Student: The target is a bacterial carrier domain-containing protein, or one domain of it: MEIKEKLALLEEEVLDMAAGELKPETALEDIDTWDSMAALSLIVLMEDKFSKKLTRDNLRTFVTVQDILNFMG

The starting binder is this nanobody: QVQLVESGGGLVQSGDSLRLSCTASGRTSSINIMGWYRQAPGKRRELVADISRKGNADYADSVKGRFTISRDNTKDTVYLQMNSLKPEDTAVYYCNAFHAEEKKLYWGKGTQVTVSS

A model of the two together, with the target as the first chain:
């Protein structure tokens, strides 16, 4: 899956952001919609689309969108 | 709409075990994550454990190795096996379900667990 497609999934399914707004270097703390509900949505997305188990320990290490992209593989 | 009903709480002694159950009803086909949170008096509600539809579990550090979460998708039921209970595990335990399509959390009414020394 290309990086553009991964960003689109995050915008639409996790963060409720308009297409094209999200950049890999964006800090998660700067995203208003990055909250506990978004984290749960991300856990579901990782399992369903990427076959990855995302834990709270993993989430605590994430600083930027790039960290999410790296976890996706 | 999803309704959650907990059972299995009670009063036990330090070192004892308890098993909590929570059954979901209603629109359960889209429940992605089920789990347990707890709230002790004067504290914030905290995650204890949760488990995905595919069986991927996550645990709070304070319960790892002592608690085990499991899920029966055919019964829409989640279980929490609590071993080696400590007085600090005393809390109201709330069942929780995350419905990803709605981006909505559902909560049970809670069940009291009290661990005496």
């Amino acid at each position: 899956m290309e990086i553009k497609e991964k960003l689109a999934l995050l915008e639409e399914e996790v963060l409720d952001m308009a297409a094209g707004e999200l950049k890999p270097e964006t800090a998660l703390e700067d995203i208003d919609t990055w909250d506990s509900m978004a984290a749960l949505s991300l856990i579901v997305l990782m399992e369903d689309k990427f076959s990855k188990k995302l834990t709270r320990d993993n989430l605590r290490t994430f600083v930027t969108v790039q960290d999410i992209l790296n976890f996706m593989g | 709409q999803v309704q959650l009903v907990e059972s299995g709480g009670g009063l036990v002694q330090s070192g004892d075990s308890l098993r909590l159950s929570c059954t979901a009803s209603g629109r359960t086909s889209s429940i992605n994550i089920m789990g347990w949170y707890r709230q002790a008096p004067g504290k914030r509600r905290e995650l204890v454990a949760d488990i995905s539809r595919k069986g991927n579990a996550d645990y709070a550090d304070s319960v790892k190795g002592r608690f085990t979460i499991s899920r029966d998708n055919t019964k829409d039921t989640v279980y929490l096996q609590m071993n080696s209970l400590k007085p600090e595990d005393t809390a109201v335990y709330y069942c929780n379900a995350f419905h990803a399509e709605e981006k909505k959390l559902y909560w049970g009414k809670g069940t009291q667990v009290t661990v005496s020394s």

How does it sit?

Tutor: None of these binders has been made or assayed, so every structure and outcome is a prediction. Numbering runs sequentially along each chain, not by an antibody scheme.

The binder's Asn32 and Ile33 in CDR1, with Phe98, Ala100 and Leu105 in CDR3, cover a largely hydrophobic helical patch formed by target Met37, Leu40, Ser41, Ile43 and Val44. In CDR2, Ser52 and Asn56 hydrogen-bond to target Glu47, while Asp50 and Asp58 form salt bridges with target Arg56. Framework residues Asp61 and Lys64 lie near target Asp57.

Student: What comes of changing the binder's Asn32 to Trp and Asp58 to Tyr?

Tutor: This mutant is computed to be strongly unfavorable against the parent, meaning the best design so far. Trp32 keeps the contact with target Val44 and adds Asp48. Tyr58 rests against target Arg56 but lacks the aspartate's salt bridge and backbone hydrogen bond to it. Links to target Lys53 and Asp57 also disappear, suggesting a wider loosening.

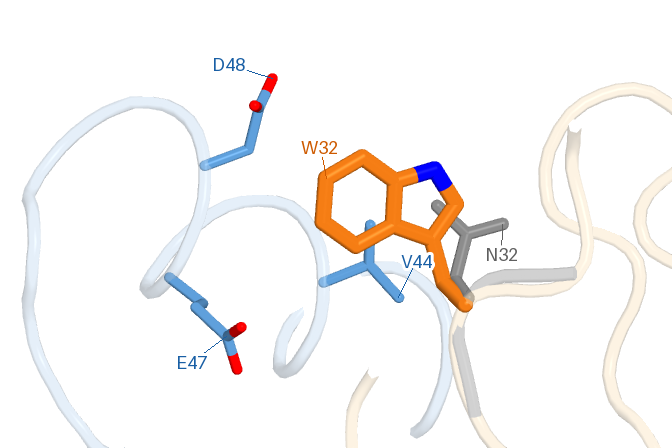
Asn32 to Trp is shown near target Val44, Glu47 and Asp48, with the old side chain gray, the new one orange and target residues blue. Dashes in these pictures mark polar contacts in a single prediction; only those that persist from model to model count as bonds in the text.

Student: What about Ser52 to Gly with Asp58 to Glu?

Tutor: That pair is computed to be very unfavorable. The mutant cannot be placed reliably, so its contacts are unknown. Glycine removes the hydroxyl that bonds to target Glu47, and glutamate may hold its charge too far out for target Arg56.

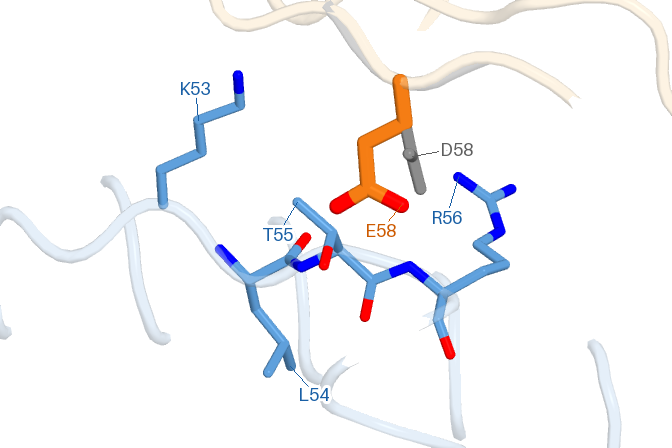
Asp58 to Glu is overlaid on the parent's pose beside target Lys53, Leu54, Thr55 and Arg56.

Student: And Asp50 to Asn with Phe98 to Arg?

Tutor: These are computed to be highly unfavorable, leaving no dependable model of the complex. Asparagine gives up the charge that pairs with target Arg56. Arginine brings a charge where Phe98 covers the target's hydrophobic patch, probably a poor match.

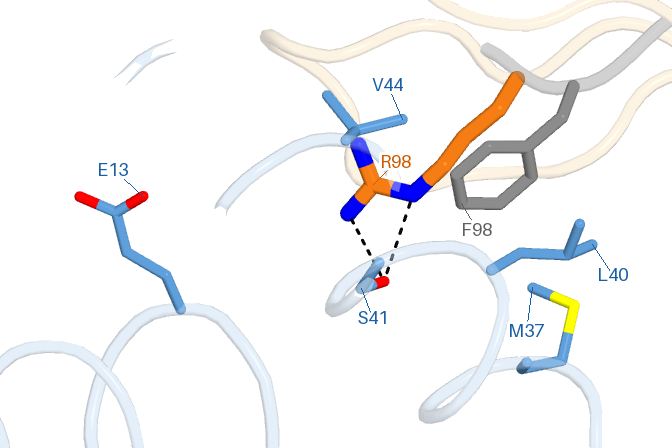
Phe98 to Arg appears with target Glu13, Met37, Leu40, Ser41 and Val44.

Student: How do Asn56 to Leu and Phe98 to Trp fare?

Tutor: By a wide margin, they are computed to be unfavorable, and the binder's placement is uncertain. Leucine cannot make the asparagine's hydrogen bond to target Glu47, and tryptophan may be too bulky against the target helix.

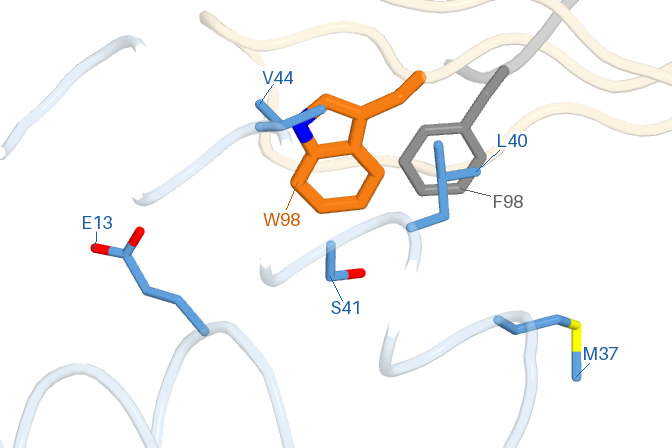
Phe98 to Trp is drawn among target Glu13, Met37, Leu40, Ser41 and Val44.

Student: Suppose Asp58 to Tyr comes with Leu105 to Ile?

Tutor: The combination is computed to be strongly unfavorable. Ile105 touches target Met37 and Leu40 just as leucine does, while Tyr58 trades its polar bonds to target Arg56 for simple contact. Framework contacts with target Arg56 and Asp57 go too. Tyrosine is the likelier cause, though it is not isolated here.

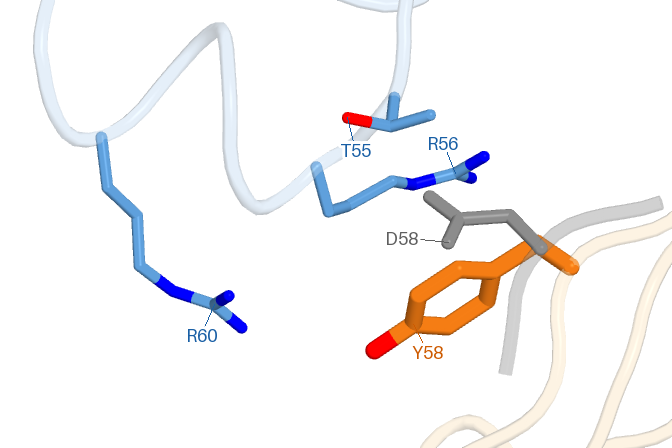
Asp58 to Tyr is shown beside target Thr55, Arg56 and Arg60.

Student: What happens with Ile33 to Met and Phe98 to Trp?

Tutor: They are computed to be very unfavorable. Met33 keeps target Ile43 but loses Val44, and Trp98 keeps target Met37 and Leu40 but loses Ser41 and Val44. Both are still hydrophobic yet reach less of the helix, so shape seems to matter.

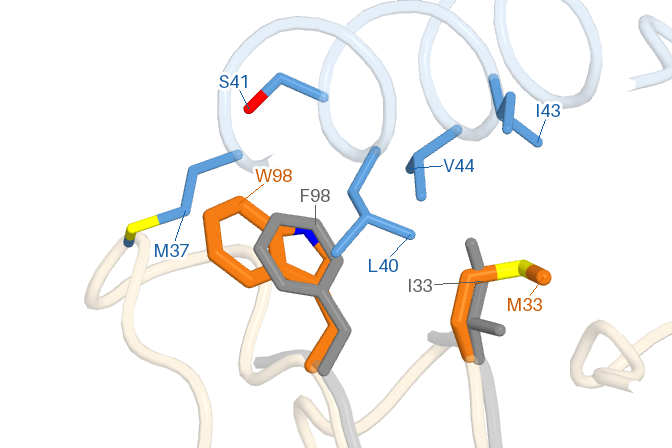
Phe98 to Trp and Ile33 to Met appear with target Met37, Leu40, Ser41, Ile43 and Val44.

Student: And Ser52 to Asp with Ala100 to Gly?

Tutor: This mutant is computed to be highly unfavorable, with no trustworthy placement. Aspartate would put a negative charge beside target Glu47, likely turning a hydrogen bond into repulsion. Glycine removes the methyl group from a residue touching target Val44.

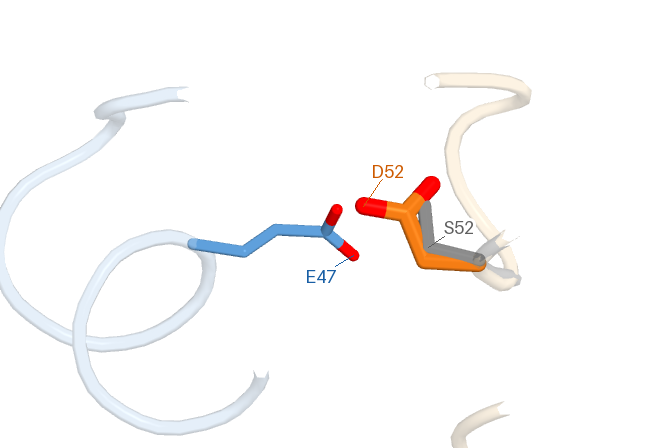
Ser52 to Asp is overlaid on the parent's pose next to target Glu47.

Student: What about Ser52 to Thr with Asn56 to Tyr?

Tutor: That pair is computed to be favorable, and the mutant becomes the parent. Thr52 keeps the hydrogen bond to target Glu47 and also nestles against it. Tyr56 gives up the asparagine's hydrogen bond but lies along target Glu47 and Lys52 as well as Lys53. The added surface contact plausibly explains the gain, though neither change can take sole credit.

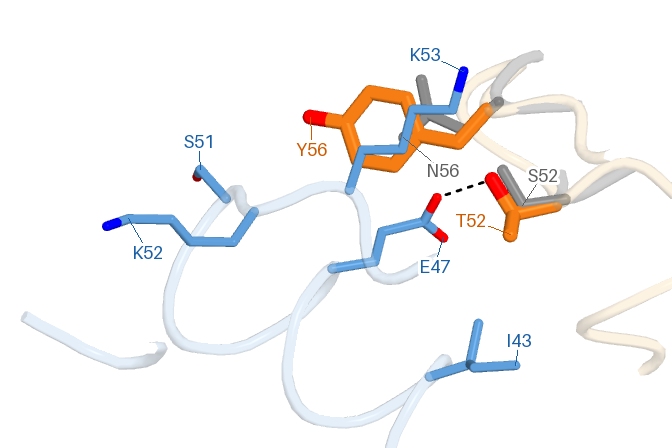
Asn56 to Tyr and Ser52 to Thr are drawn with target Ile43, Glu47, Ser51, Lys52 and Lys53.

Student: On that parent, what do Asp50 to Tyr and Asp58 to Glu do?

Tutor: Their effect is computed to be strongly unfavorable. Both new residues touch target Arg56, and Glu58 still bonds to its backbone, but neither forms a salt bridge. The backbone bond from binder Ala57 to target Lys53 is also lost. Merely having an acid nearby seems insufficient.

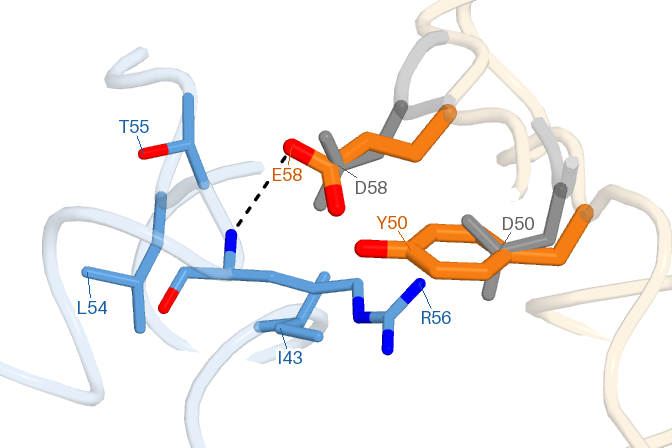
Asp58 to Glu and Asp50 to Tyr appear beside target Ile43, Leu54, Thr55 and Arg56.

Student: How about Asp58 to Gln and Phe98 to Met?

Tutor: Together they are computed to be very unfavorable. Gln58 bonds to the backbone of target Leu54 and Arg56 but has no charge for the salt bridge, and Met98 misses target Val44. Other contacts shift both ways, and a new salt bridge from binder Lys54 to target Asp48 apparently cannot compensate.

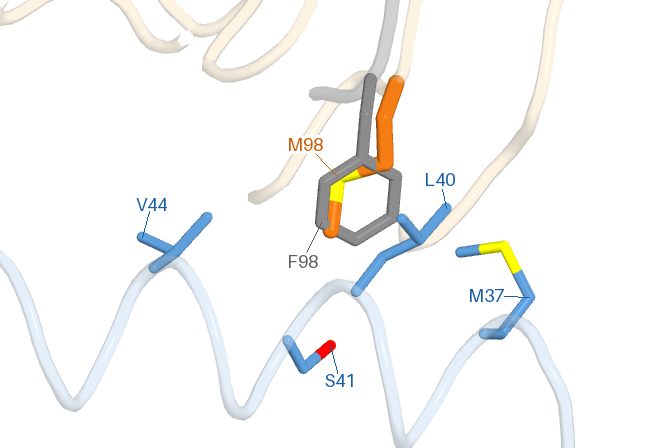
Phe98 to Met is shown with target Met37, Leu40, Ser41 and Val44.

Student: And Asp58 to Ser with Ala100 to Pro?

Tutor: The result is computed to be highly unfavorable. Pro100 touches target Val44 as alanine does. Ser58 retains the bond to the backbone of target Arg56 but loses the salt bridge and the contact with target Thr55. Those losses may be responsible, though proline could also strain CDR3.

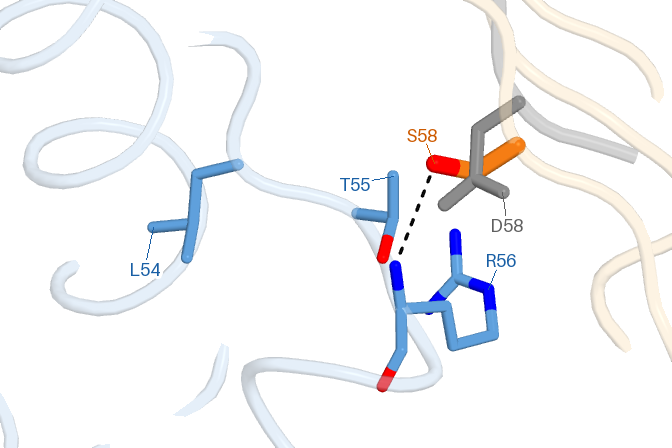
Asp58 to Ser is drawn near target Leu54, Thr55 and Arg56.

Student: What follows from Phe98 to Tyr and Lys103 to Gln?

Tutor: This mutant is computed to be unfavorable. Tyr98 keeps the phenylalanine's contacts and adds a hydrogen bond to target Ser41. In this parent, Lys103 of CDR3 bonds to the backbone of target Glu13 and pairs with target Asp16; glutamine keeps only the backbone bond. The cost could lie in that lost salt bridge or in burying a hydroxyl.

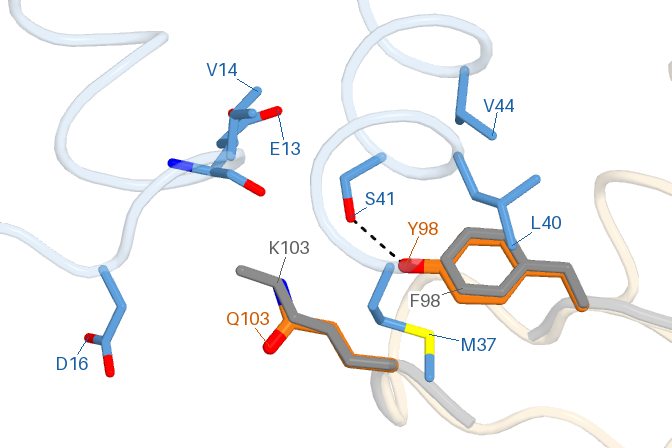
Phe98 to Tyr and Lys103 to Gln appear with target Glu13, Val14, Asp16, Met37, Leu40, Ser41 and Val44.

Student: What about Asp50 to Glu and Ala100 to Val?

Tutor: They are computed to be unfavorable. Glu50 still pairs with target Arg56, and Val100 still meets target Val44, but binder Asp58 loses its own salt bridge. Perhaps the longer acid disturbs how the arginine is shared.

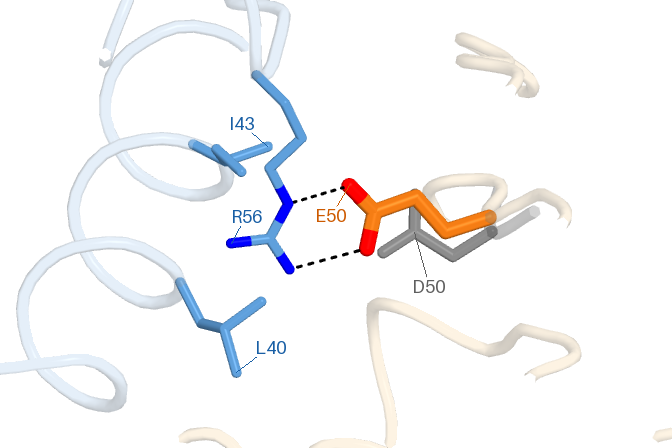
Asp50 to Glu is shown beside target Leu40, Ile43 and Arg56.

Student: And Phe98 to Tyr with Leu105 to Arg?

Tutor: That combination is computed to be strongly unfavorable. Tyr98 again adds a bond to target Ser41, and Arg105 keeps the leucine's contacts with target Met37 and Leu40, so the contacts alone do not explain it. A charge against those nonpolar side chains may be costly.

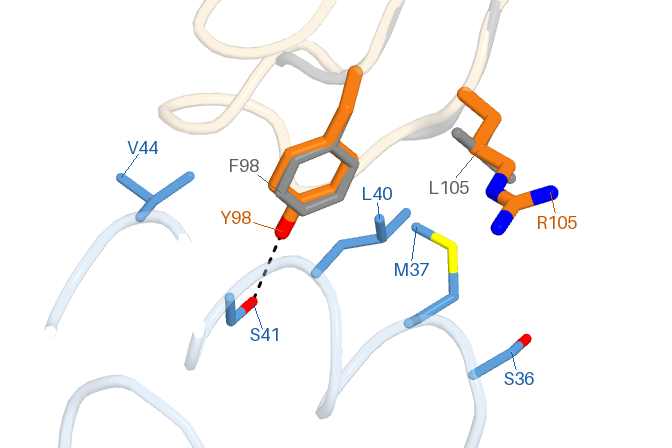
Phe98 to Tyr and Leu105 to Arg are drawn with target Ser36, Met37, Leu40, Ser41 and Val44.

Student: How does Asp58 to Tyr do alongside Phe98 to Leu?

Tutor: The pair is computed to be very unfavorable, and no reliable arrangement emerges. Tyrosine removes a charge facing target Arg56, while leucine may cover the target helix less fully than the phenyl ring.

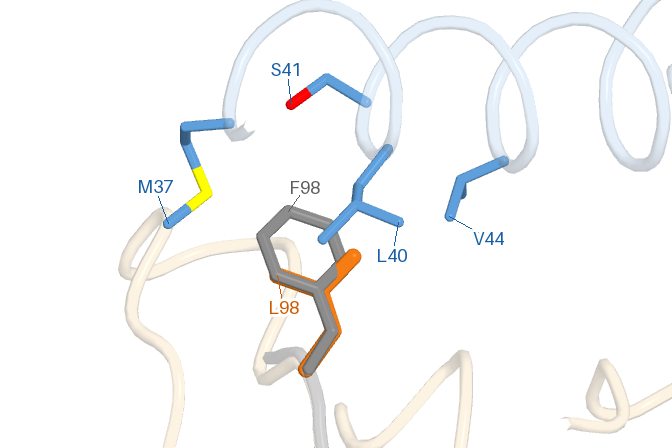
Phe98 to Leu appears near target Met37, Leu40, Ser41 and Val44.

Student: What of Ile33 to Met with Asp50 to Gly?

Tutor: These are computed to be unfavorable by a large margin, with a pose too uncertain to read. Glycine cannot form the salt bridge to target Arg56, and flexible methionine may fit target Ile43 and Val44 less well than branched isoleucine.

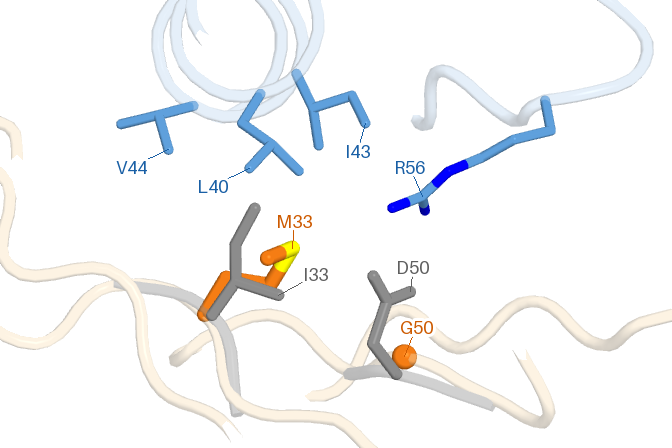
Ile33 to Met and Asp50 to Gly are overlaid on the parent's pose with target Leu40, Ile43, Val44 and Arg56.

Student: And Asn32 to Arg with Lys54 to Gly?

Tutor: This mutant is computed to be favorable, and both changes are kept. Arg32 holds the contact with target Val44 and adds salt bridges to target Glu47 and Asp48. In CDR2, where Lys54 leans on target Glu47, Gly54 makes a backbone hydrogen bond to it. Binder Ile33 gains target Leu40 and binder Tyr56 gains target Ser51, while binder Ala100 leaves Val44. Charge pairing and a more pliable loop may both contribute.

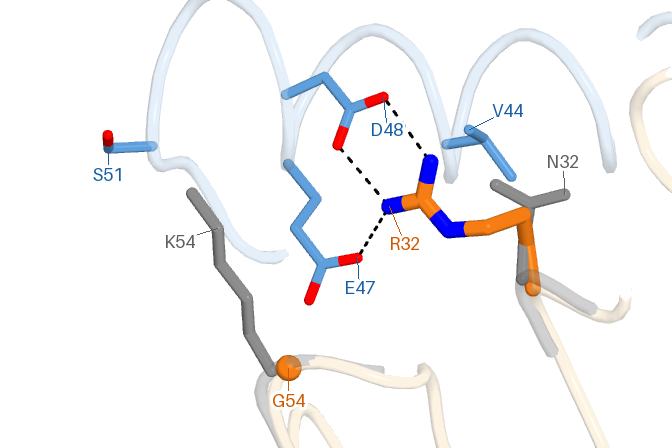
Asn32 to Arg and Lys54 to Gly are shown with target Val44, Glu47, Asp48 and Ser51.

Student: Which design comes out best overall?

Tutor: The one carrying Asn32 to Arg, Ser52 to Thr, Lys54 to Gly and Asn56 to Tyr. It is predicted to bind better than the start, with a confidently modelled interface: QVQLVESGGGLVQSGDSLRLSCTASGRTSSIRIMGWYRQAPGKRRELVADITRGGYADYADSVKGRFTISRDNTKDTVYLQMNSLKPEDTAVYYCNAFHAEEKKLYWGKGTQVTVSS

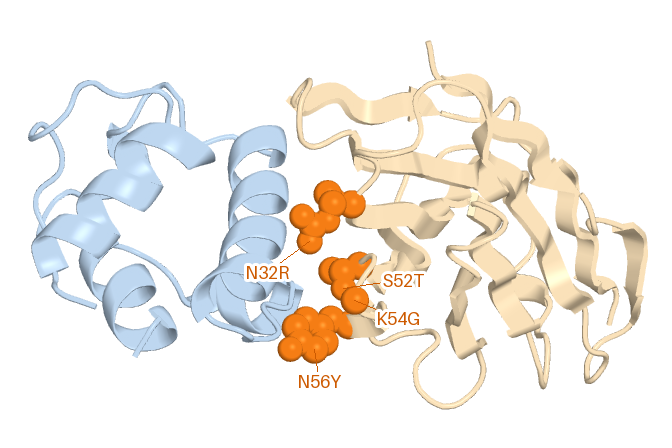
The final complex shows the target in pale blue and the binder in pale orange, with side chains that differ from the start as orange spheres.

Student: So what does this target want from a binder?

Tutor: The changes come in pairs, so preferences at single positions are inferences. The predictions favor short acids at binder positions 50 and 58, sharing target Arg56. Every mutant replacing either aspartate is computed to be unfavorable, even with glutamate.

Over the target's hydrophobic patch, from Met37 to Val44, they favor well-fitted nonpolar side chains: the binder's Ile33, Phe98 and Leu105. Around target Glu47 and Asp48, they favor a long positive side chain at binder position 32, a small hydroxyl-bearing one at 52, glycine at 54 and an aromatic ring at 56 that reaches the neighboring target loop. Binder Lys103 also seems worth keeping for target Asp16.

They argue against putting charge on the hydrophobic patch, reshaping the binder's Phe98, placing an acid beside target Glu47, or trading the salt bridges to target Arg56 for bulk or hydrogen bonds alone.